# Tuning a nanobody against a bacterial response regulator

Our target was a response regulator from a Dadabacteria bacterium, possibly just one domain of the protein. The site was a surface of strands, loops and flanking helices, mixing hydrophobic and charged side chains.

Target sequence: MRTSRKTICVVADDVFFSSKIENTAKDLDIGVIKVKNREELPDKIEGKTIDLVIIDLASRKIDAEKVFTKLKNSKKHGKVFCIGYLPHVERELADKFKEKGVDLVIPRSKFSREMSAIIKENLKQQ

Starting nanobody: QVQLVESGGGLVQAEGSLRLSCLVSGDIKNLHFMGWYRQAPGKQREFVARIVGTDNIRYADSVRGRFTISKDNSKKTLYLQMGSLQPEDTAVYYCRLLDWDDYWGQGTQVTVSS

Co-folded model of the target and the binder:
Amino acid sequence: MRTSRKTICVVADDVFFSSKIENTAKDLDIGVIKVKNREELPDKIEGKTIDLVIIDLASRKIDAEKVFTKLKNSKKHGKVFCIGYLPHVERELADKFKEKGVDLVIPRSKFSREMSAIIKENLKQQ
Amino acid sequence: QVQLVESGGGLVQAEGSLRLSCLVSGDIKNLHFMGWYRQAPGKQREFVARIVGTDNIRYADSVRGRFTISKDNSKKTLYLQMGSLQPEDTAVYYCRLLDWDDYWGQGTQVTVSS
């Protein structure tokens, strides 16, 4: 039985790129919960079904590592597929997050070019 | 230099089966995010299946229940077991390794006749 449309959680403080994610999700009939800091994460996702998480891994305002760790330790959300994006030049940071277990770590430019496909291919199925 | 080489394609009758393989060669430490895509003549390349890690698997709706993706890290090989093949499955099938660098194979032709 289908109960609701799919929902993605976007952890980012950058307006321009996150707006592209939101517009792409709208075109796919996917709900978006935007989280701009670690402190608001619990309140915004508590009790909700999240079908994909997208994190700006190079955010200067959001501690992406602590957000990811908190998500992975969650009983409800720890198995949700997580995409991390960051600038192409940040290869060492990308390697760090791959080692920590982010499911897909990709350059921001690649995510931008293939955004709809990447979201659809990794969105949780019911 | 990383290379992906698909094999196992061919001509098969409808309702038949094929097993595709994708051998990864070169300096790569693991086969974390890999997938299969396909492209029929005159159409855009479309998603078929992908596997992340050991057991995070996703299929396109058109192949779910008929195709099985799997990976053998020791042999550096990705597989696609295709069953109940239909003429609509006719396409060139491509292997992909999606990492920081994005790698594609050259493709293998699958043709399903009535």

Every structure and binding outcome here was computed, and nothing was measured. Numbering ran sequentially along each chain, without an antibody scheme.

At the outset, the nanobody's CDR1 and CDR2 lay against target Phe81 and Asp103, and its framework met target Glu121. CDR3 reached from target His88 to Glu114. Each step mutated the baseline, meaning the best nanobody so far.

## 1. Leu31Ile + His32Asn

With Leu31Ile + His32Asn, predicted binding held about steady, and the baseline stayed. Neither side chain at CDR1 position 31 kept a steady target contact. His32 had hydrogen-bonded to the backbone of target Asp103, which the shorter asparagine only grazed, suggesting that this bond was dispensable here.

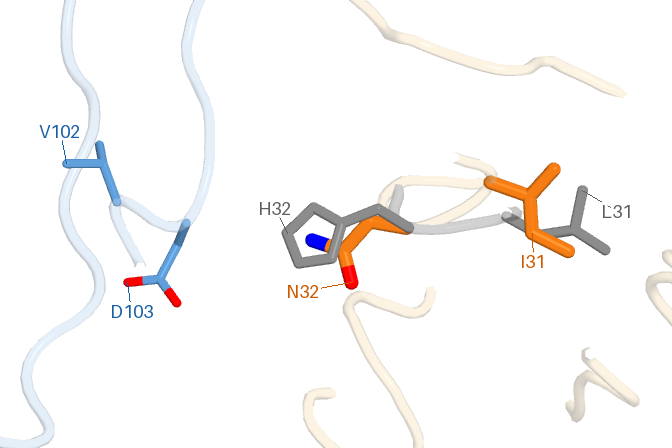
His32Asn and Leu31Ile near target Val102 and Asp103, with old side chains gray, new ones orange and target residues blue. Here and below, any dashes link polar atoms that lie close in one sampled model; the text counts only contacts that most of the models share.

## 2. Val52Leu + Trp100Val

Val52Leu + Trp100Val was predicted to make the nanobody a far weaker binder, and was dropped. Val52 in CDR2 had rested on target Phe81 and Asp103, while Trp100 in CDR3 covered a broad patch including target Leu86, Arg91, Ala94 and Pro107. No reliable pose emerged, so crowding by leucine or the short reach of valine remained guesses.

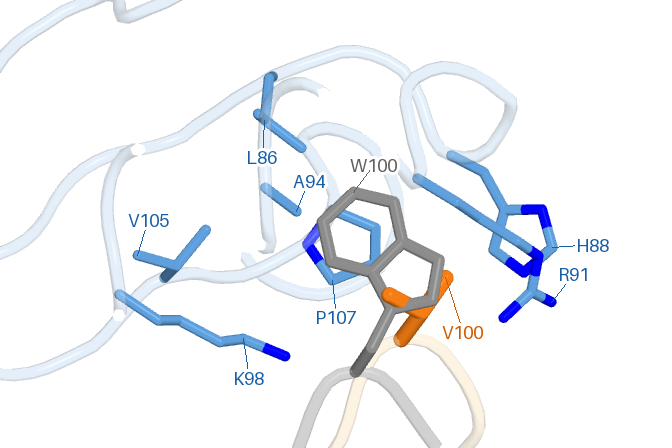
Trp100Val with target Leu86, His88, Arg91, Ala94 and Pro107.

## 3. Phe33Tyr + Trp100Leu

For Phe33Tyr + Trp100Leu, the model expected binding to rise, and this became the baseline. In CDR1, Tyr33 preserved the ring's packing against target Phe81, Leu104 and Asn122, and added hydrogen bonds to target Glu121 and Asn122. Leu100 covered less than tryptophan but still met target Arg91, Ala94 and Pro107. The new hydroxyl plausibly helped, although neither mutation was tested alone.

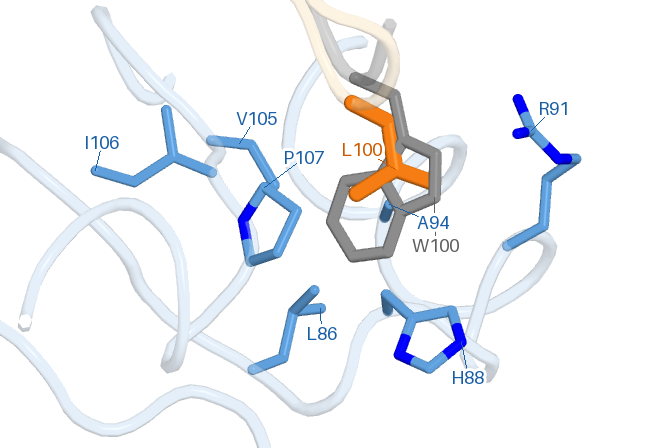
Trp100Leu with target Leu86, Arg91, Ala94 and Pro107.

## 4. Tyr33Asn + Arg58Val

Predicted binding after Tyr33Asn + Arg58Val was far worse than the baseline's, so the pair was discarded. Asparagine removed the ring that had lain on target Phe81 and Leu104. Valine removed a CDR2 arginine that had hydrogen-bonded to target Gln125 and the backbone of Lys120, Glu121 and Leu123. The model could not place this variant confidently, and either loss might have mattered.

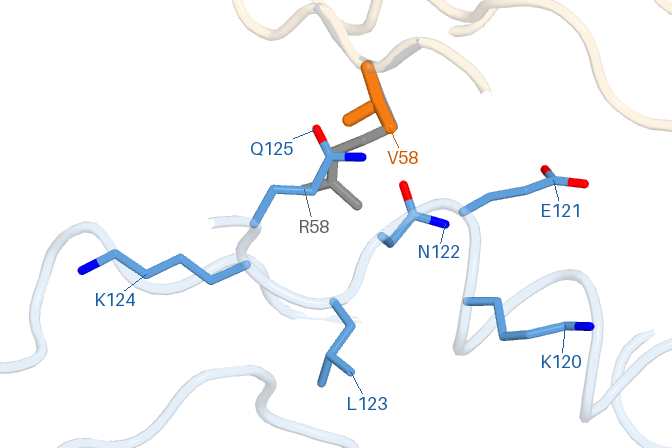
Arg58Val, laid onto the earlier design's pose, beside target Lys120 through Gln125.

## 5. Asn30Asp + Val52Ala + Arg58Ala

Versus the baseline, Asn30Asp + Val52Ala + Arg58Ala was predicted to bind better, and all three were carried forward. In CDR1, Asp30 turned a glancing contact with target Lys98 into a salt bridge, despite the like charge of nearby target Asp95. Ala52 touched target Asp103 as well as Phe81, and binder His32 and Arg50 gained contacts, perhaps because smaller side chains let the loops settle closer. Ala58 gave up the arginine's hydrogen bonds, which evidently were not essential.

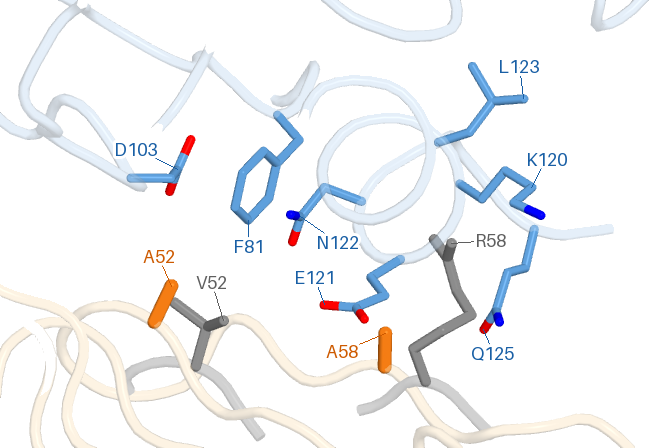
Arg58Ala and Val52Ala with target Phe81, Asp103, Glu121 and Gln125.

## 6. Tyr33Leu + Asp102Glu

When Tyr33Leu + Asp102Glu was introduced, modelled binding weakened sharply, and the baseline stood. Leu33 still packed against target Phe81 and Leu104 but lost target Asn122. In CDR3, Glu102 lost the salt bridge that aspartate had made with target Lys110. The pose shifted, also breaking binder Asp30's bridge to target Lys98, so the original pair may have helped position the whole nanobody.

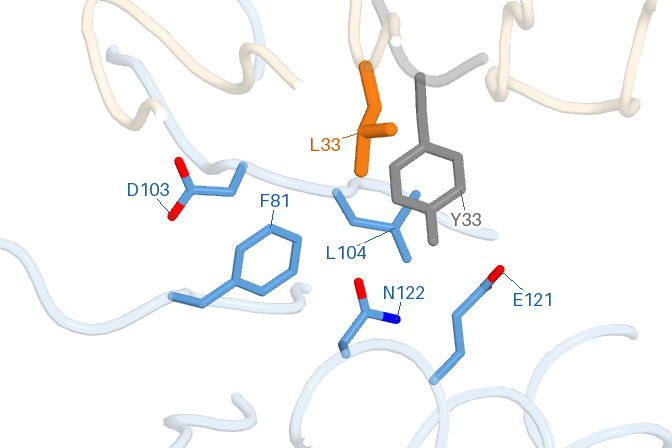
Tyr33Leu with target Phe81, Leu104 and Asn122.

## 7. Arg50Tyr + Asp99Gly

With Arg50Tyr + Asp99Gly, predicted binding weakened, and the pair was set aside. Tyr50 in CDR2 retained the arginine's contact with target Phe81 and hydrogen bond to target Asn122, though binder Tyr33 stopped packing against that asparagine. Gly99 in CDR3 surrendered salt bridges to target Arg91 and Lys98. This step alone could not assign the cost.

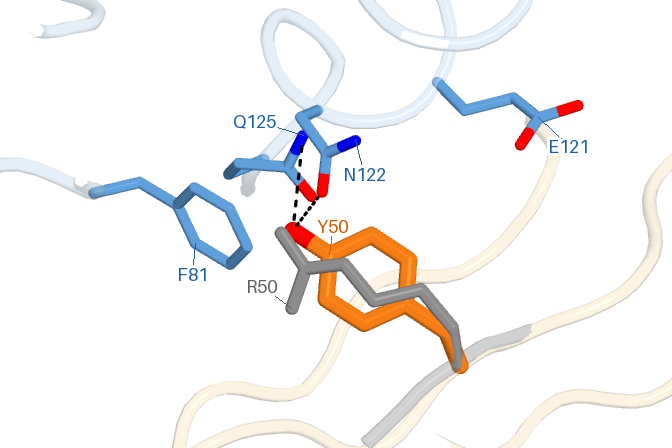
Arg50Tyr with target Phe81, Glu121 and Asn122.

## 8. Asn56Asp + Arg96Lys

Asn56Asp + Arg96Lys was expected to leave the nanobody much less potent at binding, and was not kept. Asn56 in CDR2 had touched target Phe81 and hydrogen-bonded to target Asp103, which an aspartate might repel. Arg96 in CDR3 had formed a salt bridge with target Glu114, which the shorter lysine might reach less well. Without a trustworthy pose, both explanations stayed tentative.

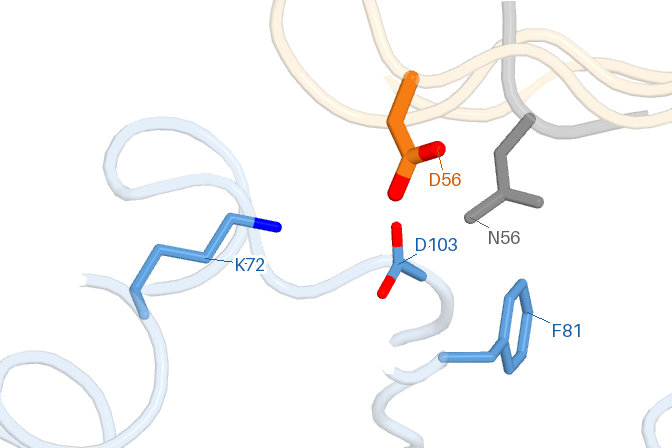
Asn56Asp with target Lys72, Phe81 and Asp103.

## 9. Asp99Gly + Leu100Trp

For Asp99Gly + Leu100Trp, the model expected binding to hold, leaving the baseline in place. Tryptophan regained its broad footprint, including target Leu86, His88 and Ile106. Glycine again gave up the salt bridges, and binder Lys29 lost its own to target Asp95. Gains and losses may have cancelled, or the larger footprint may simply have added little.

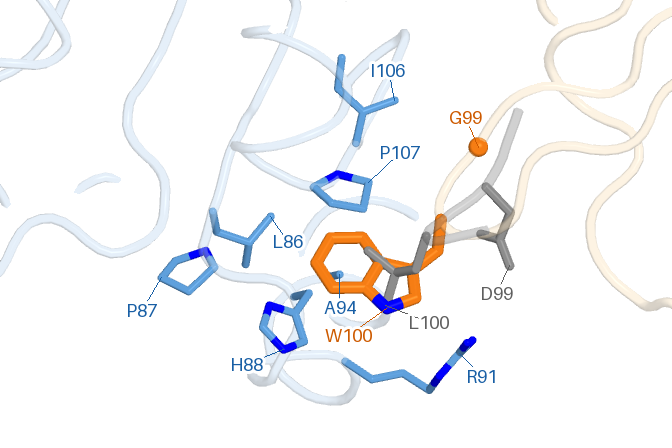
Leu100Trp and Asp99Gly with target Leu86, His88, Arg91 and Pro107.

## 10. Arg50Lys + Asn56Ile

Binding after Arg50Lys + Asn56Ile was computed to be far worse than the baseline's, and neither was retained. Lys50 kept the contacts with target Phe81 and Asn122 and added a hydrogen bond to the target's Glu121 backbone. Ile56 traded a hydrogen bond to target Asp103 for packing, while binder Ala52 lost touch with that residue. These modest changes did not explain so large a drop.

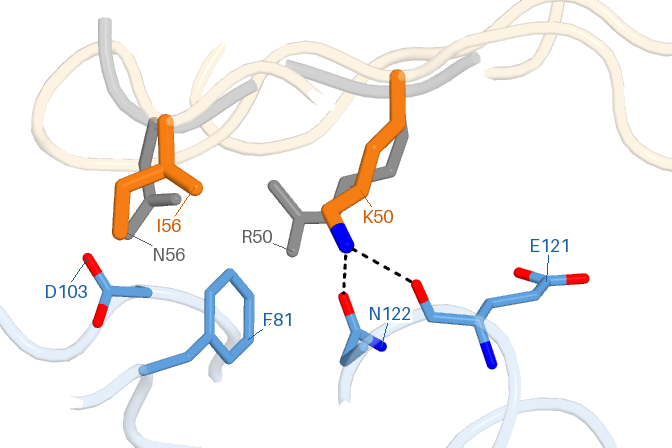
Arg50Lys and Asn56Ile with target Phe81, Asp103, Glu121 and Asn122.

## 11. Arg50Ser + Leu98Phe

Versus the baseline, Arg50Ser + Leu98Phe bound far worse in the model and was abandoned. Ser50 no longer reached target Phe81 and scarcely met Asn122. In CDR3, Phe98 kept leucine's packing against target Leu104 and Ile106 but lost Lys110. Every replacement for Arg50 had now accompanied a decline, hinting that arginine suited this spot, though each came with another mutation.

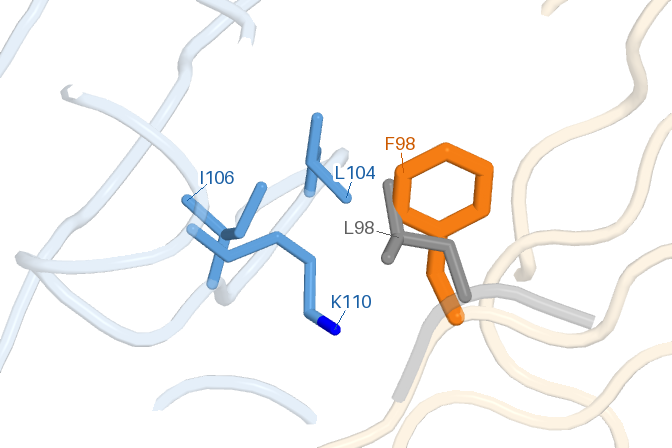
Leu98Phe with target Leu104, Ile106 and Lys110.

## 12. Tyr33Gln + Leu100Gly

When Tyr33Gln + Leu100Gly was introduced, predicted binding fell steeply, and the baseline remained. Glutamine removed the ring against target Phe81 and Leu104, and glycine removed the side chain against target Arg91, Ala94 and Pro107. No dependable pose was found, plausibly because two hydrophobic anchors went at once.

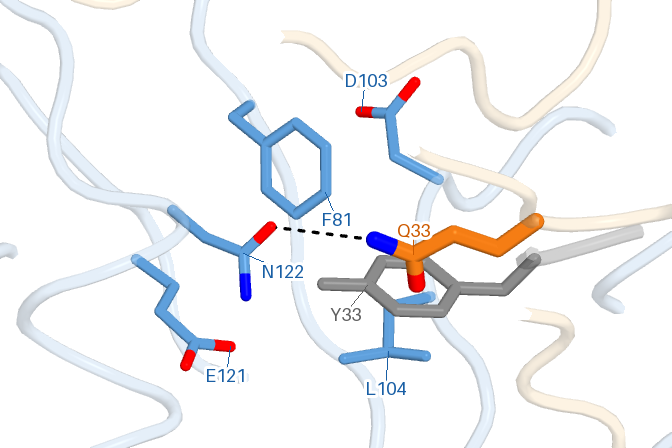
Tyr33Gln with target Phe81, Leu104 and Asn122.

## 13. Ile28Val + Asp99Gly

With Ile28Val + Asp99Gly, predicted binding improved, giving a new baseline. CDR1 position 28 had no steady target contact before or after. Gly99 lost the bridges to target Arg91 and Lys98 and merely brushed Val105 through Pro107, so the contacts did not explain the gain. Since the same glycine had appeared in worse and unchanged designs, its partner mutation seemed to matter.

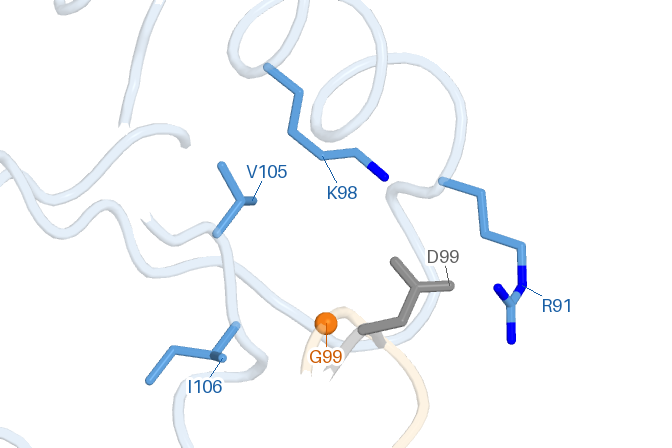
Asp99Gly with target Arg91, Lys98, Val105 and Ile106.

## 14. Asp30Gln + Asn56Met

Asp30Gln + Asn56Met was predicted to leave the nanobody about equally potent at binding, and was not adopted. Gln30 shed both the attraction to target Lys98 and the repulsion from target Asp95, which may have offset each other. Met56 stayed on target Phe81 and replaced the hydrogen bond to Asp103 with packing. That bond therefore looked optional, and its loss an unlikely sole cause of the drop with Ile56.

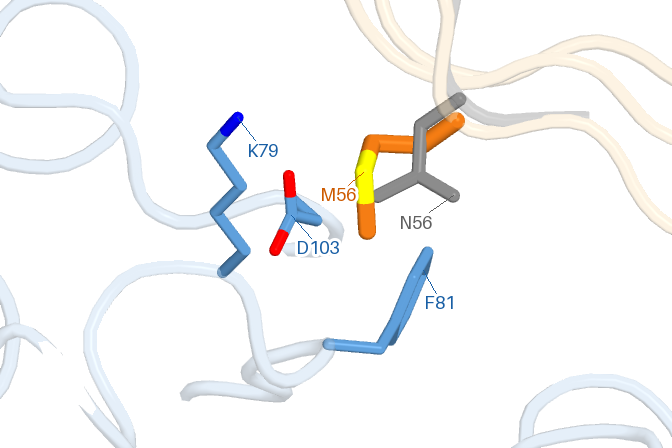
Asn56Met with target Lys79, Phe81 and Asp103.

## 15. Tyr59Phe + Leu98Thr

For Tyr59Phe + Leu98Thr, the model expected binding to fall, and the baseline was kept. Phe59 in CDR2 gained a backbone hydrogen bond to target Gln125. The smaller, more polar Thr98 only skimmed target Leu104, Ile106 and Lys110, where leucine had packed, and binder His32 lost contacts too. Poorer filling of that patch seemed the likelier cost.

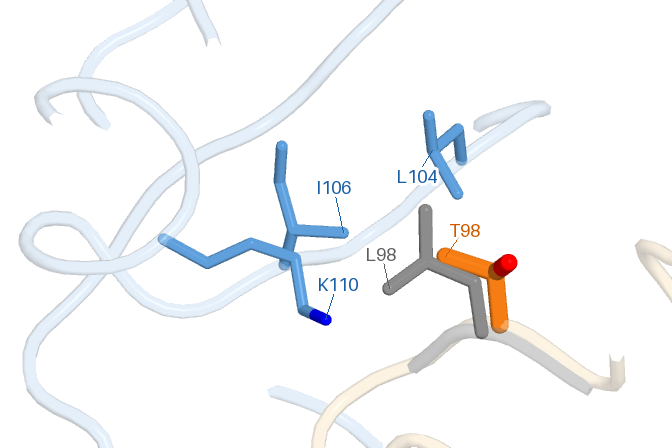
Leu98Thr with target Leu104, Ile106 and Lys110.

## 16. Lys29Arg + Gly99Glu + Asp102Glu

Predicted binding after Lys29Arg + Gly99Glu + Asp102Glu was far below the baseline's, and all three were dropped. In CDR1, Arg29 turned a contact with target Asp95 into a salt bridge but approached the like-charged target Arg91. Glu99 formed no bridge, and Glu102 this time kept the one to target Lys110. Binder His32 and Ala52 lost contacts, suggesting a poorer fit, but no single cause stood out.

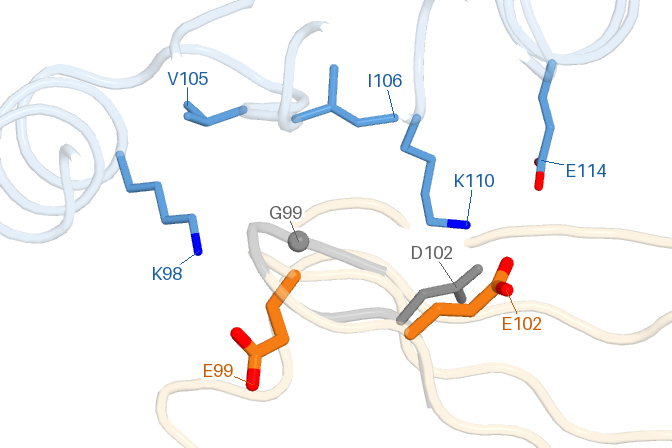
Asp102Glu and Gly99Glu with target Lys98, Lys110 and Glu114.

## What the predictions favored

The best design came from step 13 and carried Ile28Val + Asn30Asp + Phe33Tyr + Val52Ala + Arg58Ala + Asp99Gly + Trp100Leu. It had a confidently modelled interface and was predicted to bind far better than the start.

Final nanobody: QVQLVESGGGLVQAEGSLRLSCLVSGDVKDLHYMGWYRQAPGKQREFVARIAGTDNIAYADSVRGRFTISKDNSKKTLYLQMGSLQPEDTAVYYCRLLGLDDYWGQGTQVTVSS

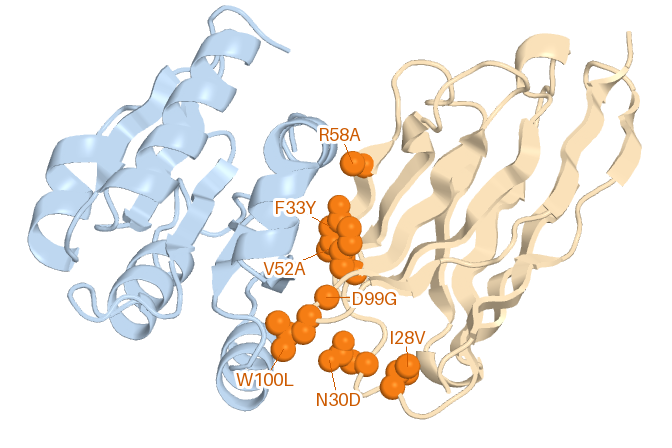
The whole final complex, with the target pale blue, the binder pale orange and side chains that differ from the start as orange spheres.

Because mutations always came in groups, these preferences were inferences. The predictions favored a hydrophobic core: tyrosine at binder position 33, packing on target Phe81 and Leu104 while hydrogen-bonding to Asn122, and leucine at binder position 98, against target Leu104 and Ile106. Binder position 100 suited leucine or tryptophan against target Arg91, Ala94 and Pro107.

Around that core, they favored keeping binder Arg50 at target Phe81 and Asn122, binder Arg96 at target Glu114, and binder Asp102 at target Lys110. On the nanobody, alanine served at 52 and 58, glycine could serve at 99, and 30 and 56 allowed some variation.

The nanobody changes to avoid, on these predictions, were removing the ring at 33, shrinking 100 to valine or glycine, replacing Leu98 or Arg50, and putting aspartate or isoleucine at 56. Even swaps that preserved charge, lysine at 50 or 96 and glutamate at 102, appeared only in designs predicted to bind far worse.